The target is the flagellar export chaperone FliS from a Chloroflexota bacterium.

Target sequence: MAPVPYYAYARAQATTSSQAELAVLLYRGAVRFAAKARIQLSSRDLEGTHKSLLRAQEVLVELMIGFKPGSDQFSQDLFGLHNYIYERLYEANIRKDVAPLDEALRHLRELLETWESISLPPSARPAAASVVSIDRHC

Starting antibody Fv, numbered sequentially along each chain, its residues marked VH or VL and the target's left unmarked: VH: QVQLVQSGAEVKKPGSSVKVSCEASGVTINDYAFSWVRQAPGQGLEWMGGIIPVYGTTNYAQKFQGRVTITADGLTSTVYMELSRLRSEDTAVYFCARDLYSLFLEFFGLAIWGQGTMVTVSA VL: DIQMTQSPSSLSASVGDRVTITCRASQSIDIFVNWYQQKPGKAPSLLIFSASRLQSGVPSRFSGSGSGTDFTLTISSLQPEDFATYYCQQSLDDPLTFGQGTKVEIK

In silico complex, binder last:
């Protein structure tokens, strides 16, 4: 199975105009692979589960590469959350366990929703997204 | 502006092969995944297979495995589909389509479509 | 293979009507369904991806919803240019599969 390495990141960067657009694409991919794994696990397709979770974990590596922690609390919190999700996906894969997988999915879906809201014009954003957008400056 | 322009209509005899081209303009094909989808007269859409040109990776629907070959030429920005051992039930319009993004070597949604190529198979 | 079943196969409606088309997957596909519009003699065009995401340039009267096995395409106020055939398509697993289509005719 081909990994989701720097080739995917490089192609996304060539086709997007902003870091927010790149983040949305990466979160969509992570949600897709984790959700596919969740369905495969429910049907006891352990080989498919393994392959899908490896792909999800690699997207999280790309996220951690793209969102390196800086001196500000937001960048450190975001990196910590990405690492936590990675660990949940890893644990899910090792144990073939739905509980850490469902936890990872919950976080990934929330991140996707948040970053999609940031990509919209300010007049279209929900109030929660406005609060999130305030804290990215460092 | 991104466009997919396909080769012209073809009339073929049973047992022969057809090769349809799909030329992309305004984009390099190596950055995207492509699919071939056919539609028999009065019928719905049927996915035949796809290609990720940068890797040369192909995937075919089982129904067409062994008869379909999908290839790409990055220098000419052209994707090809060849269907062999044609039968009358292969009479259809054949579409090429480009995915939204090929970020993860998977298909997310076919965002840009060629105009279609009618292939008629008759004795 | 994952089968996609659309309902209804055809419908007639007036300009301004709310139109609902449903699609059922033979197994759970989470949110991985796309919707396409096809006008006579033309290639399909993407309306909705990932169940509810509107493709760029698609009017806001189109919306999608659902997860798991049951999905819905809604046109909130039908316009004359909306008469076409609509297809759902699962994008979770190979082979990609389409529903059989729903023809929308304007009265």
């Amino acid at each position: 199975m081909a990994p989701v390495p720097y080739y995917a990141y490089a192609r996304a960067q060539a086709t997007t105009s902003s870091q927010a657009e790149l983040a949305v694409l990466l979160y969509r991919g992570a949600v897709r692979f984790a959700a596919k794994a969740r369905i495969q696990l429910s049907s006891r397709d352990l080989e498919g589960t393994h392959k899908s979770l490896l792909r999800a974990q690699e997207v999280l590596v790309e996220l951690m590469i793209g969102f390196k922690p800086g001196s500000d609390q937001f960048s450190q919190d975001l990196f910590g959350l990405h690492n936590y999700i990675y660990e949940r996906l890893y644990e899910a894969n090792i144990r073939k366990d739905v509980a850490p997988l469902d936890e990872a999915l919950r976080h990934l879906r929330e991140l996707l929703e948040t970053w999609e809201s940031i990509s919209l014009p300010p007049s279209a954003r929900p109030a929660a997204a406005s609060v999130v957008s305030i804290d990215r400056h460092c | 502006q991104v466009q997919l322009v396909q080769s012209g209509a073809e009339v073929k005899k049973p047992g022969s092969s057809v090769k349809v081209s799909c030329e992309a303009s305004g984009v390099t094909i190596n950055d995207y995944a492509f699919s071939w989808v056919r539609q028999a007269p009065g019928q719905g859409l049927e996915w035949m297979g796809g290609i990720i040109p940068v890797y040369g990776t192909t995937n075919y629907a089982q129904k067409f495995q062994g008869r379909v070959t999908i290839t790409a030429d990055g220098l000419t920005s052209t994707v090809y589909m060849e269907l062999s051992r044609l039968r009358s039930e292969d009479t259809a319009v054949y579409f090429c389509a480009r995915d939204l993004y090929s970020l993860f070597l998977e298909f997310f949604g076919l965002a840009i479509w060629g105009q279609g190529t009618m292939v008629t198979v008759s004795a | 293979d994952i089968q996609m079943t659309q309902s209804p196969s055809s419908l007639s409606a007036s300009v301004g009507d709310r139109v609902t088309i449903t699609c059922r997957a033979s197994q759970s596909i989470d949110i991985f369904v796309n919707w396409y519009q096809q006008k006579p003699g033309k290639a399909p065009s993407l309306l909705i991806f990932s169940a509810s995401r509107l493709q760029s340039g698609v009017p806001s009267r189109f919306s999608g919803s659902g997860s798991g096995t049951d999905f819905t395409l809604t046109i909130s106020s039908l316009q004359p240019e909306d008469f076409a055939t609509y297809y759902c398509q699962q994008s979770l697993d190979d082979p990609l599969t389409f529903g059989q289509g729903t023809k929308v005719e304007i009265k």

None of these binders has been made or tested, and every structure and binding effect here is a prediction.

The first design combines VH V54D, VL F32I and VL F49D. VH V54 only grazes the target's R11, VL F32 packs against V31, R32 and A35, and VL F49 rests on R28. The modelled interaction gets weaker, so the starting sequence remains the working design. VL D49 forms a salt bridge with R28, but VL I32 keeps only R32, VH D54 makes no steady contact, and VL R53 loses E116. The new charge pair probably cannot repay these losses.

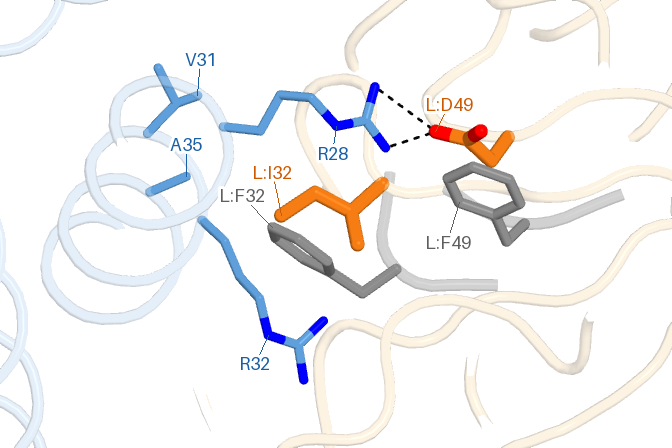
VL F32I and F49D near R28, V31, R32 and A35, with old side chains gray, new ones orange and target residues blue. The close-ups each come from a single predicted structure, whose polar contacts are dashed; the description keeps to bonds found in a majority of the models.

The next design carries VH Y55I, E106W and F108M. VH Y55 brushes Y7 and R11, and VH F108 lies against R32. VH E106 forms salt bridges with R32, K36 and R55 and also packs on F33. The result is a much weaker modelled interaction, with no reliable pose from which to read contacts. Removing an acid from among basic residues is a plausible cause, though the edits cannot be separated.

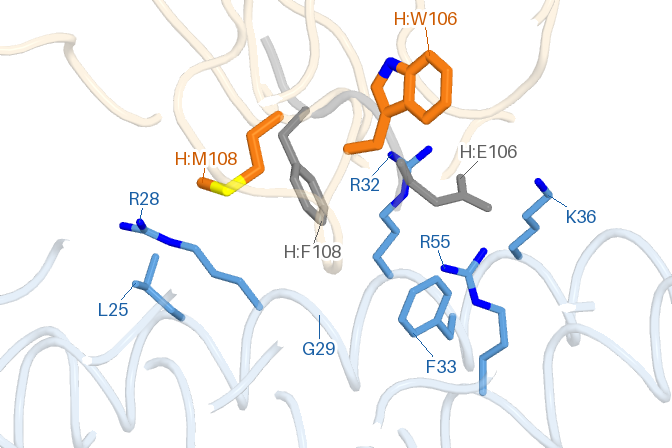
VH E106W and F108M, laid onto the earlier pose, near R32, F33, K36 and R55.

VH T28S changes a residue with no steady target contact, while VH F108E replaces the ring on R32. Together they strengthen the modelled interaction, and both enter the working design. VH S28 stays out of contact, and VH E108 sits lightly against R28 and R32. Nearby, VH Y101 gains a hydrogen bond to the A12 backbone and VH L103 reaches L26, although VL F49 leaves R28. An acid may suit these arginines better than a ring does.

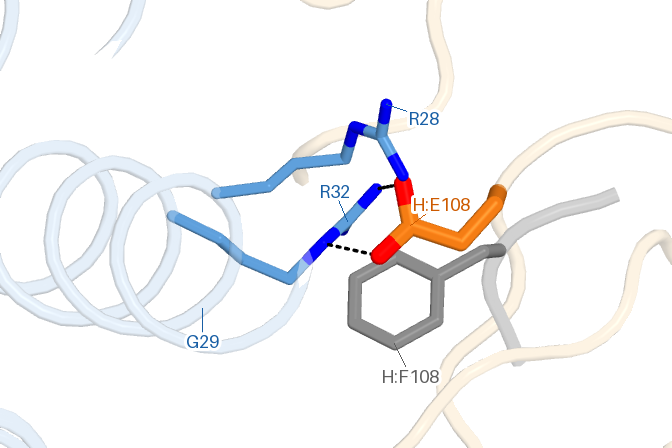
VH F108E beside R28, G29 and R32.

Next come VL I31F and R53K. VL I31 has no lasting contact, whereas VL R53 packs against E116 and pairs with its charge. The modelled interaction gets stronger, and the pair is carried forward. VL F31 now covers V31 and L112, and VL S50 gains a hydrogen bond to R28. VL K53 keeps the E116 salt bridge, though it lies near the like charge of R28. The ring's new hydrophobic packing is the likeliest benefit, apparently outweighing losses such as the salt bridge between VL D93 and K36.

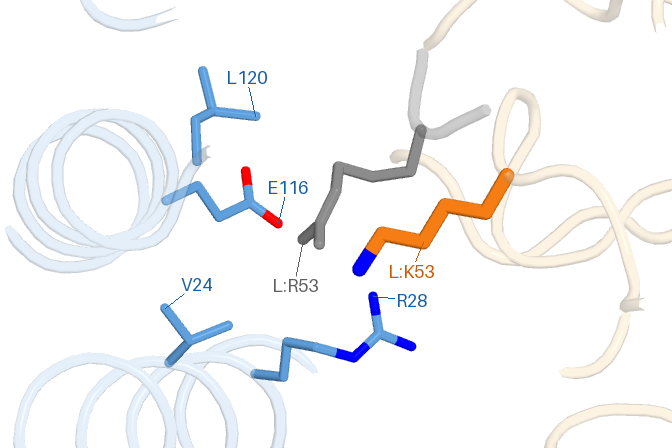
VL R53K with R28 and E116.

VH Y55F takes the hydroxyl off a ring that now rests on A2, and VL D30G removes the acid paired with R109. Here the modelled interaction weakens sharply, and no dependable pose emerges. The lost salt bridge, a more flexible CDR-L1 or the missing hydroxyl could each be responsible. Neither edit is kept.

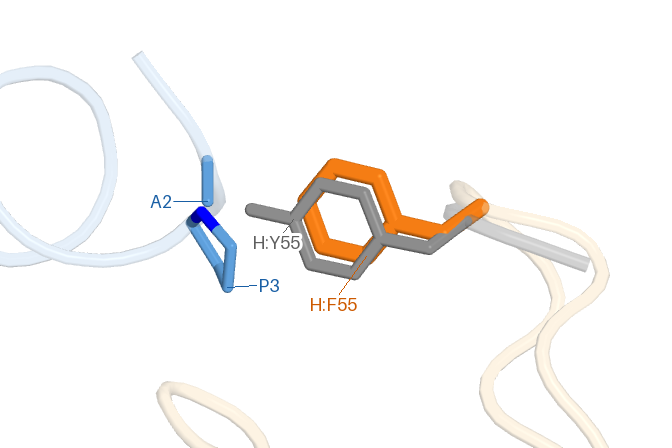
VH Y55F, laid onto the earlier pose, near A2 and P3.

Another design pairs VH N30D with VH F104L. VH N30 has no steady partner, while VH F104 packs against G29, F33 and V59 and makes a backbone hydrogen bond to R55. The modelled interaction becomes far weaker. VH D30 picks up a backbone hydrogen bond with R11, but VH L104 touches A8 in place of the ring's partners. Leucine is hydrophobic too, yet seems to lack the size and flat shape this site needs.

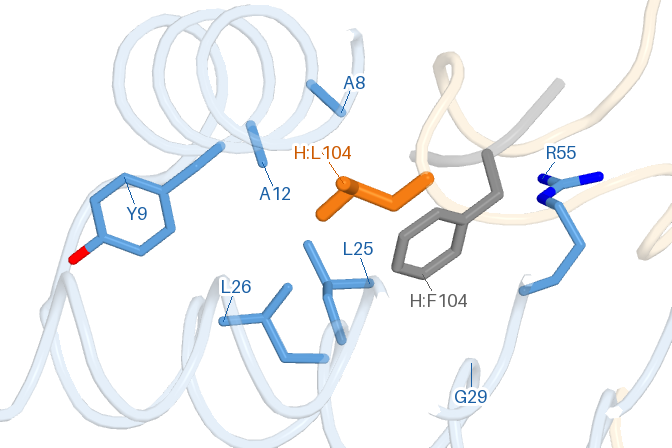
VH F104L among A8, L25, L26, G29 and R55.

VH F104W and E106W are tried with VL S28V. VH F104 occupies the site just described, VH E106 packs on R32 and F33 and pairs with R55, and VL S28 skims I39. A large drop in the modelled interaction follows. VH W104 reaches only L26 and G29, while VH W106 keeps the packing but loses the salt bridge. VL V28 still skims I39. The likely costs are a ring too bulky for its site and the missing charge.

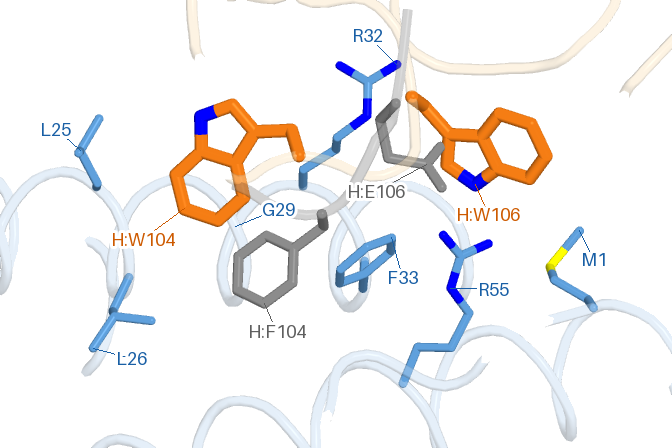
VH F104W and E106W near L26, G29, R32, F33 and R55.

VH E106V removes the acid paired with R55, and VL L92I reshapes a side chain lying along R32, A35, K36 and I39. The modelled interaction is much weaker, and the binder shifts on the target. VH V106 ends up against R28 and G29, and VL I92 retains only A35. Valine cannot pair with arginine, and isoleucine, which branches close to the backbone, may follow the helix less well than leucine.

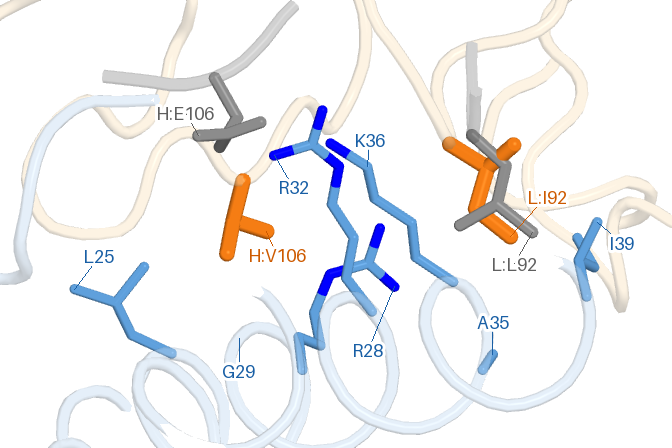
VL L92I and VH E106V near R28, G29, R32, A35, K36 and I39.

The following design has VH D31N, VH L103I and VL L92F. VH D31 makes no stable contact, VH L103 packs on A8 and A12, and VL L92 spans the helix from R32 to I39. These edits weaken the modelled interaction and move the pose. VH N31 remains uninvolved, VH I103 trades its predecessor's partners for L26, and VL F92 holds A35, K36 and I39 but loses R32. Side-chain shape seems to matter even when hydrophobicity is preserved.

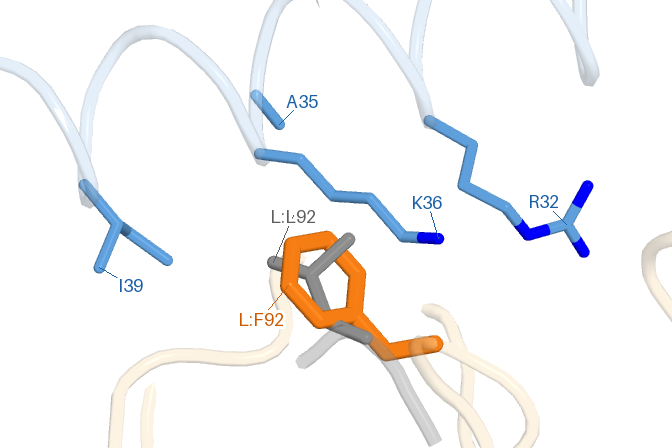
VL L92F along R32, A35, K36 and I39.

VH Y101I joins VL F31D and S50Q. VH Y101 just reaches R11, VL F31 covers V31 and L112, and VL S50 hydrogen-bonds to R28. The modelled interaction comes out weaker, with a shifted pose. VH I101 has no steady contact, VL D31 turns to pair with R28, and VL Q50 packs against that arginine without the hydrogen bond. As in the first design, a salt bridge to R28 does not appear to make up for lost aromatic packing.

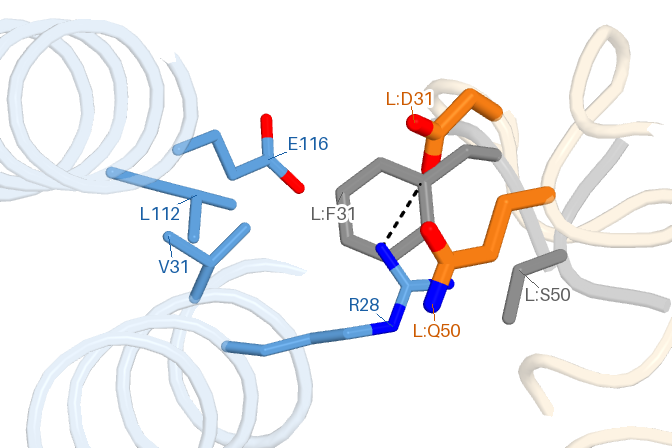
VL F31D and S50Q near R28, V31 and L112.

VH Y55V replaces the ring on A2, and VH E108W replaces an acid that in the working design now forms salt bridges with R28 and R32. Again the modelled interaction weakens and the pose moves. VH W108 packs against R28, G29 and R32, but VH V55 has no steady hold on the target and VL S50 loses its hydrogen bond. Charge pairing may be worth more than bulk at VH 108, although the loss at VH 55 could also explain the result.

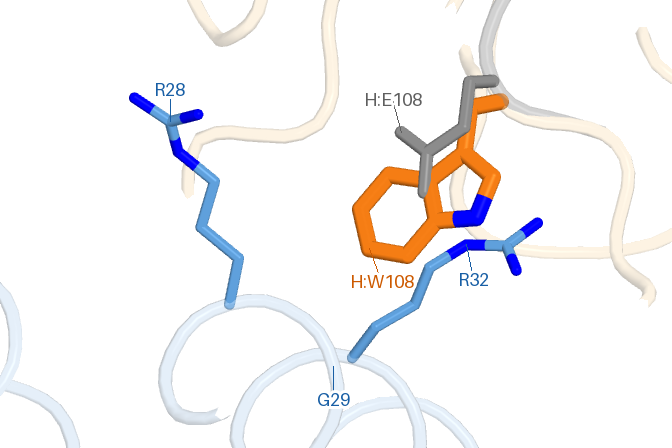
VH E108W against R28, G29 and R32.

VH Y55V appears again, now with VL S28V and F32Q. The original residues lie against A2, lightly against I39, and against V31 and R32, respectively. The modelled interaction falls off steeply, leaving no trustworthy pose. Losing aromatic packing in both chains at once is a reasonable explanation, but there are no new contacts to check it against.

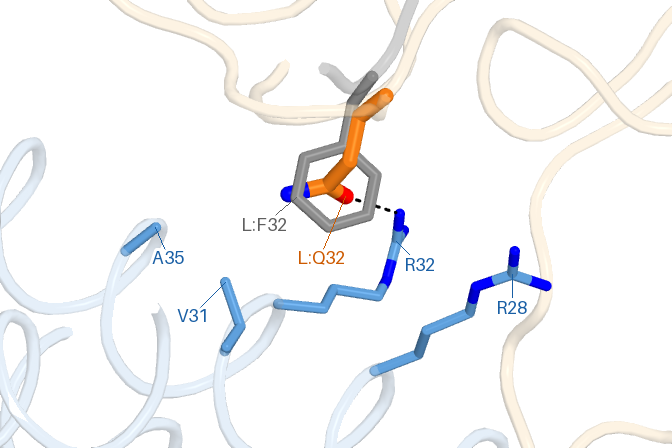
VL F32Q near V31, R32 and A35.

VL Q27R changes a residue at the edge of I39, and VL L92M changes the leucine running from R32 to I39. With these, the modelled interaction gets far weaker. VL R27 only brushes I39, and VL M92 loses R32 while keeping the rest. Such small contact changes do not fully explain the drop. Added positive charge near a basic surface, or methionine's flexibility, may contribute.

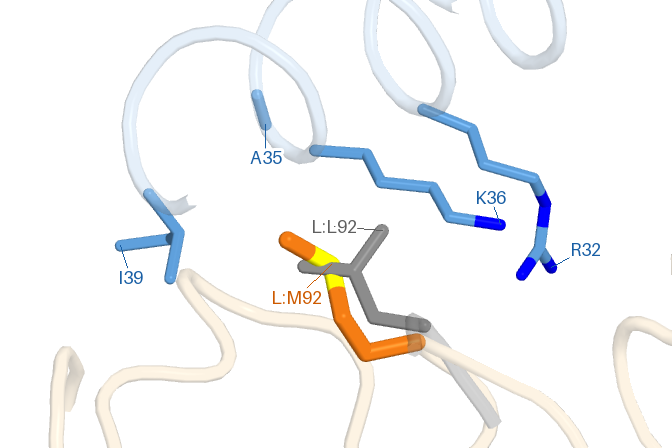
VL L92M along R32, A35, K36 and I39.

VH L103F and L105N are combined with VL S28V. VH L103 sits on A8 and A12, VH L105 has no steady contact, and VL S28 grazes I39. The modelled interaction grows stronger, and all three edits join the working design. VH F103 packs against Y9, A12 and L25, VH N105 stays clear of the target, and VL V28 lightly touches I39 and R109. The larger ring plausibly fills the space between helices better, and removing an unused hydrophobic side chain may also help.

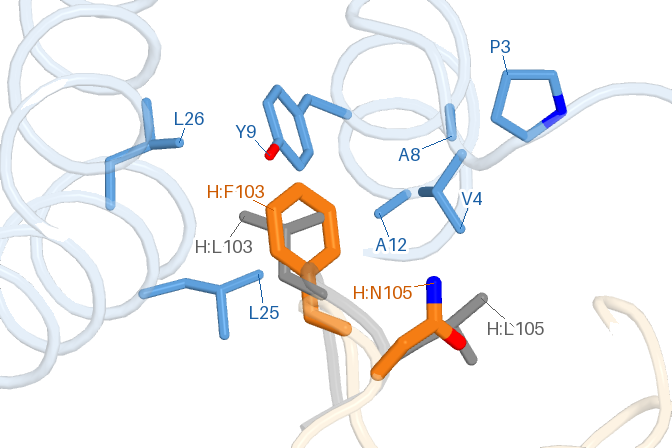
VH L103F and L105N near A8, Y9, A12 and L25.

The next edits are VH Y55N, F103R and F104Y. VH Y55 now covers A2, P3 and V4, and VH F103 packs on Y9, A12 and L25. VH F104 nestles among Y9, L25, L26, G29, F33 and V59. The modelled interaction is greatly weakened, and the pose changes. VH N55 loses contact, VH R103 pairs with E58 and makes a backbone hydrogen bond to R55, and VH Y104 hydrogen-bonds to E62 while retaining L26 and V59. These polar partners appear to draw the loop away from its hydrophobic seat.

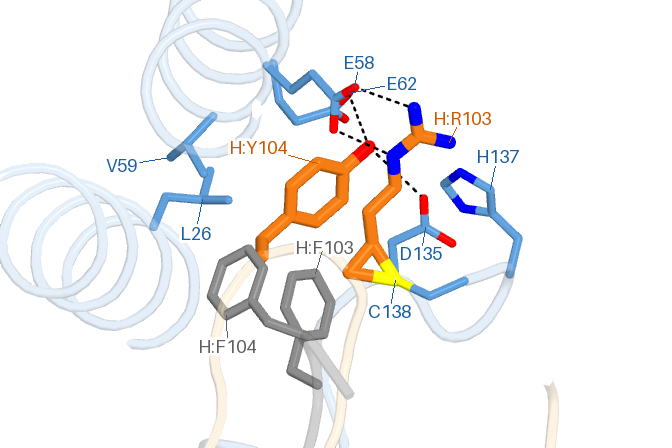
VH F104Y and F103R near L26, E58, V59 and E62.

VH Y55G, VH F107M and VL F31I each replace a ring. VH Y55 lies over A2 to V4, VH F107 barely reaches R32, and VL F31 packs on R28, V31 and L112. A far weaker modelled interaction results. VH M107 gains a backbone hydrogen bond with R32, but VH G55 has no steady contact and VL I31 merely grazes L112. Lost packing at both ends of the interface probably dominates.

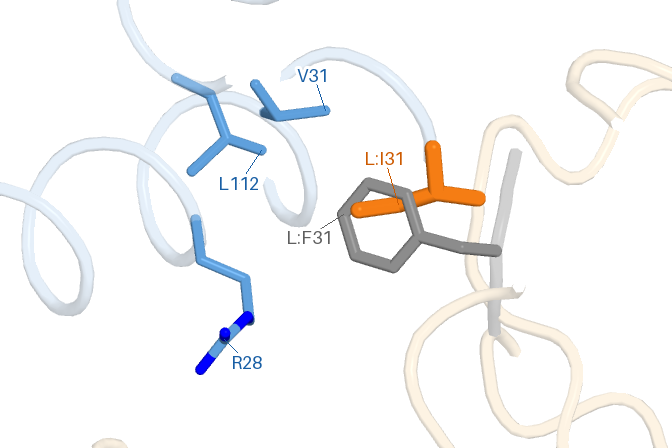
VL F31I near R28, V31 and L112.

VH F104Y and VL F31I are also tried with VL Q27D. The two phenylalanines occupy the hydrophobic sites described above, and VL Q27 packs against I39. The modelled interaction weakens greatly, so the working design stands. VL D27 keeps I39, but VH Y104 packs only on L26 and V59, and VL I31 again barely meets L112. The tyrosine hydroxyl may be hard to bury here, and isoleucine seems too short to replace the ring.

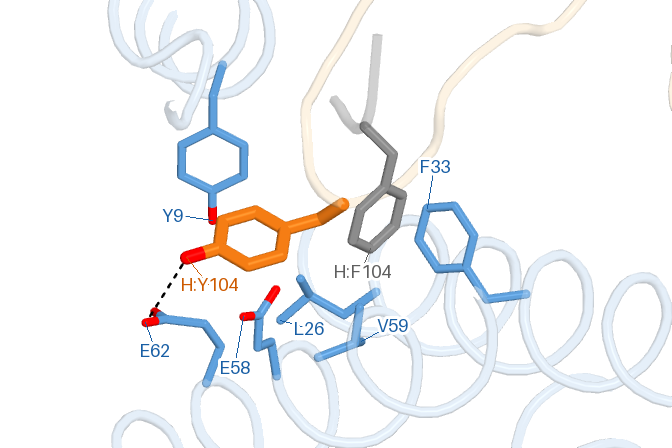
VH F104Y, with the earlier binder laid onto the new pose, near Y9, L26, F33 and V59.

The best design overall carries VH T28S, L103F, L105N and F108E with VL S28V, I31F and R53K. Its modelled interaction is far stronger than that of the starting design, and its interface is predicted with confidence.

Its sequence: VH: QVQLVQSGAEVKKPGSSVKVSCEASGVSINDYAFSWVRQAPGQGLEWMGGIIPVYGTTNYAQKFQGRVTITADGLTSTVYMELSRLRSEDTAVYFCARDLYSFFNEFEGLAIWGQGTMVTVSA VL: DIQMTQSPSSLSASVGDRVTITCRASQVIDFFVNWYQQKPGKAPSLLIFSASKLQSGVPSRFSGSGSGTDFTLTISSLQPEDFATYYCQQSLDDPLTFGQGTKVEIK

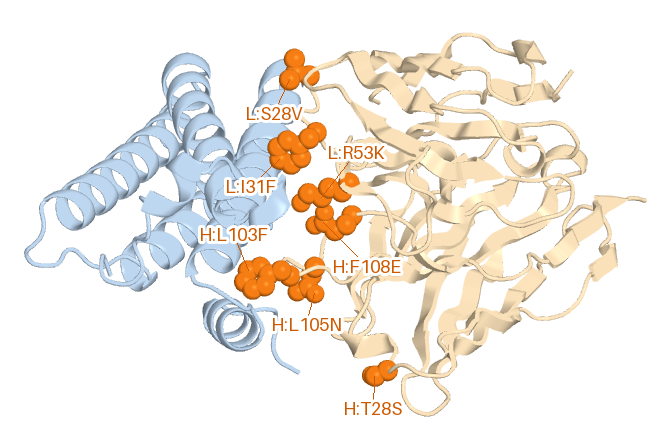
The whole final complex, with the target pale blue, the binder pale orange and side chains that differ from the start as orange spheres.

Because edits always come in groups, preferences at single positions remain inferences. The predictions favor a hydrophobic core in CDR-H3, with phenylalanine at VH 103 against Y9, A12 and L25, and another at VH 104 among L25, L26, G29, F33 and V59. Beside this core they favor acids facing the target's arginines: VH E106 for R55, VH E108 for R32 and VL D30 for R109. Further packing comes from VL F31 on V31 and L112, VL F32 on R32, VL L92 along R32 to I39, and VH Y55 on the target's N-terminal loop.

The predictions argue against leucine, tryptophan or tyrosine at VH 104, against removing the acid at VH 106, and against giving up packing rings for new polar contacts. Every design that replaces VL L92 or VH Y55 also has a weaker modelled interaction, even when the substitute is chemically similar. What this surface appears to reward is closely fitted hydrophobic side chains bordered by negative charge.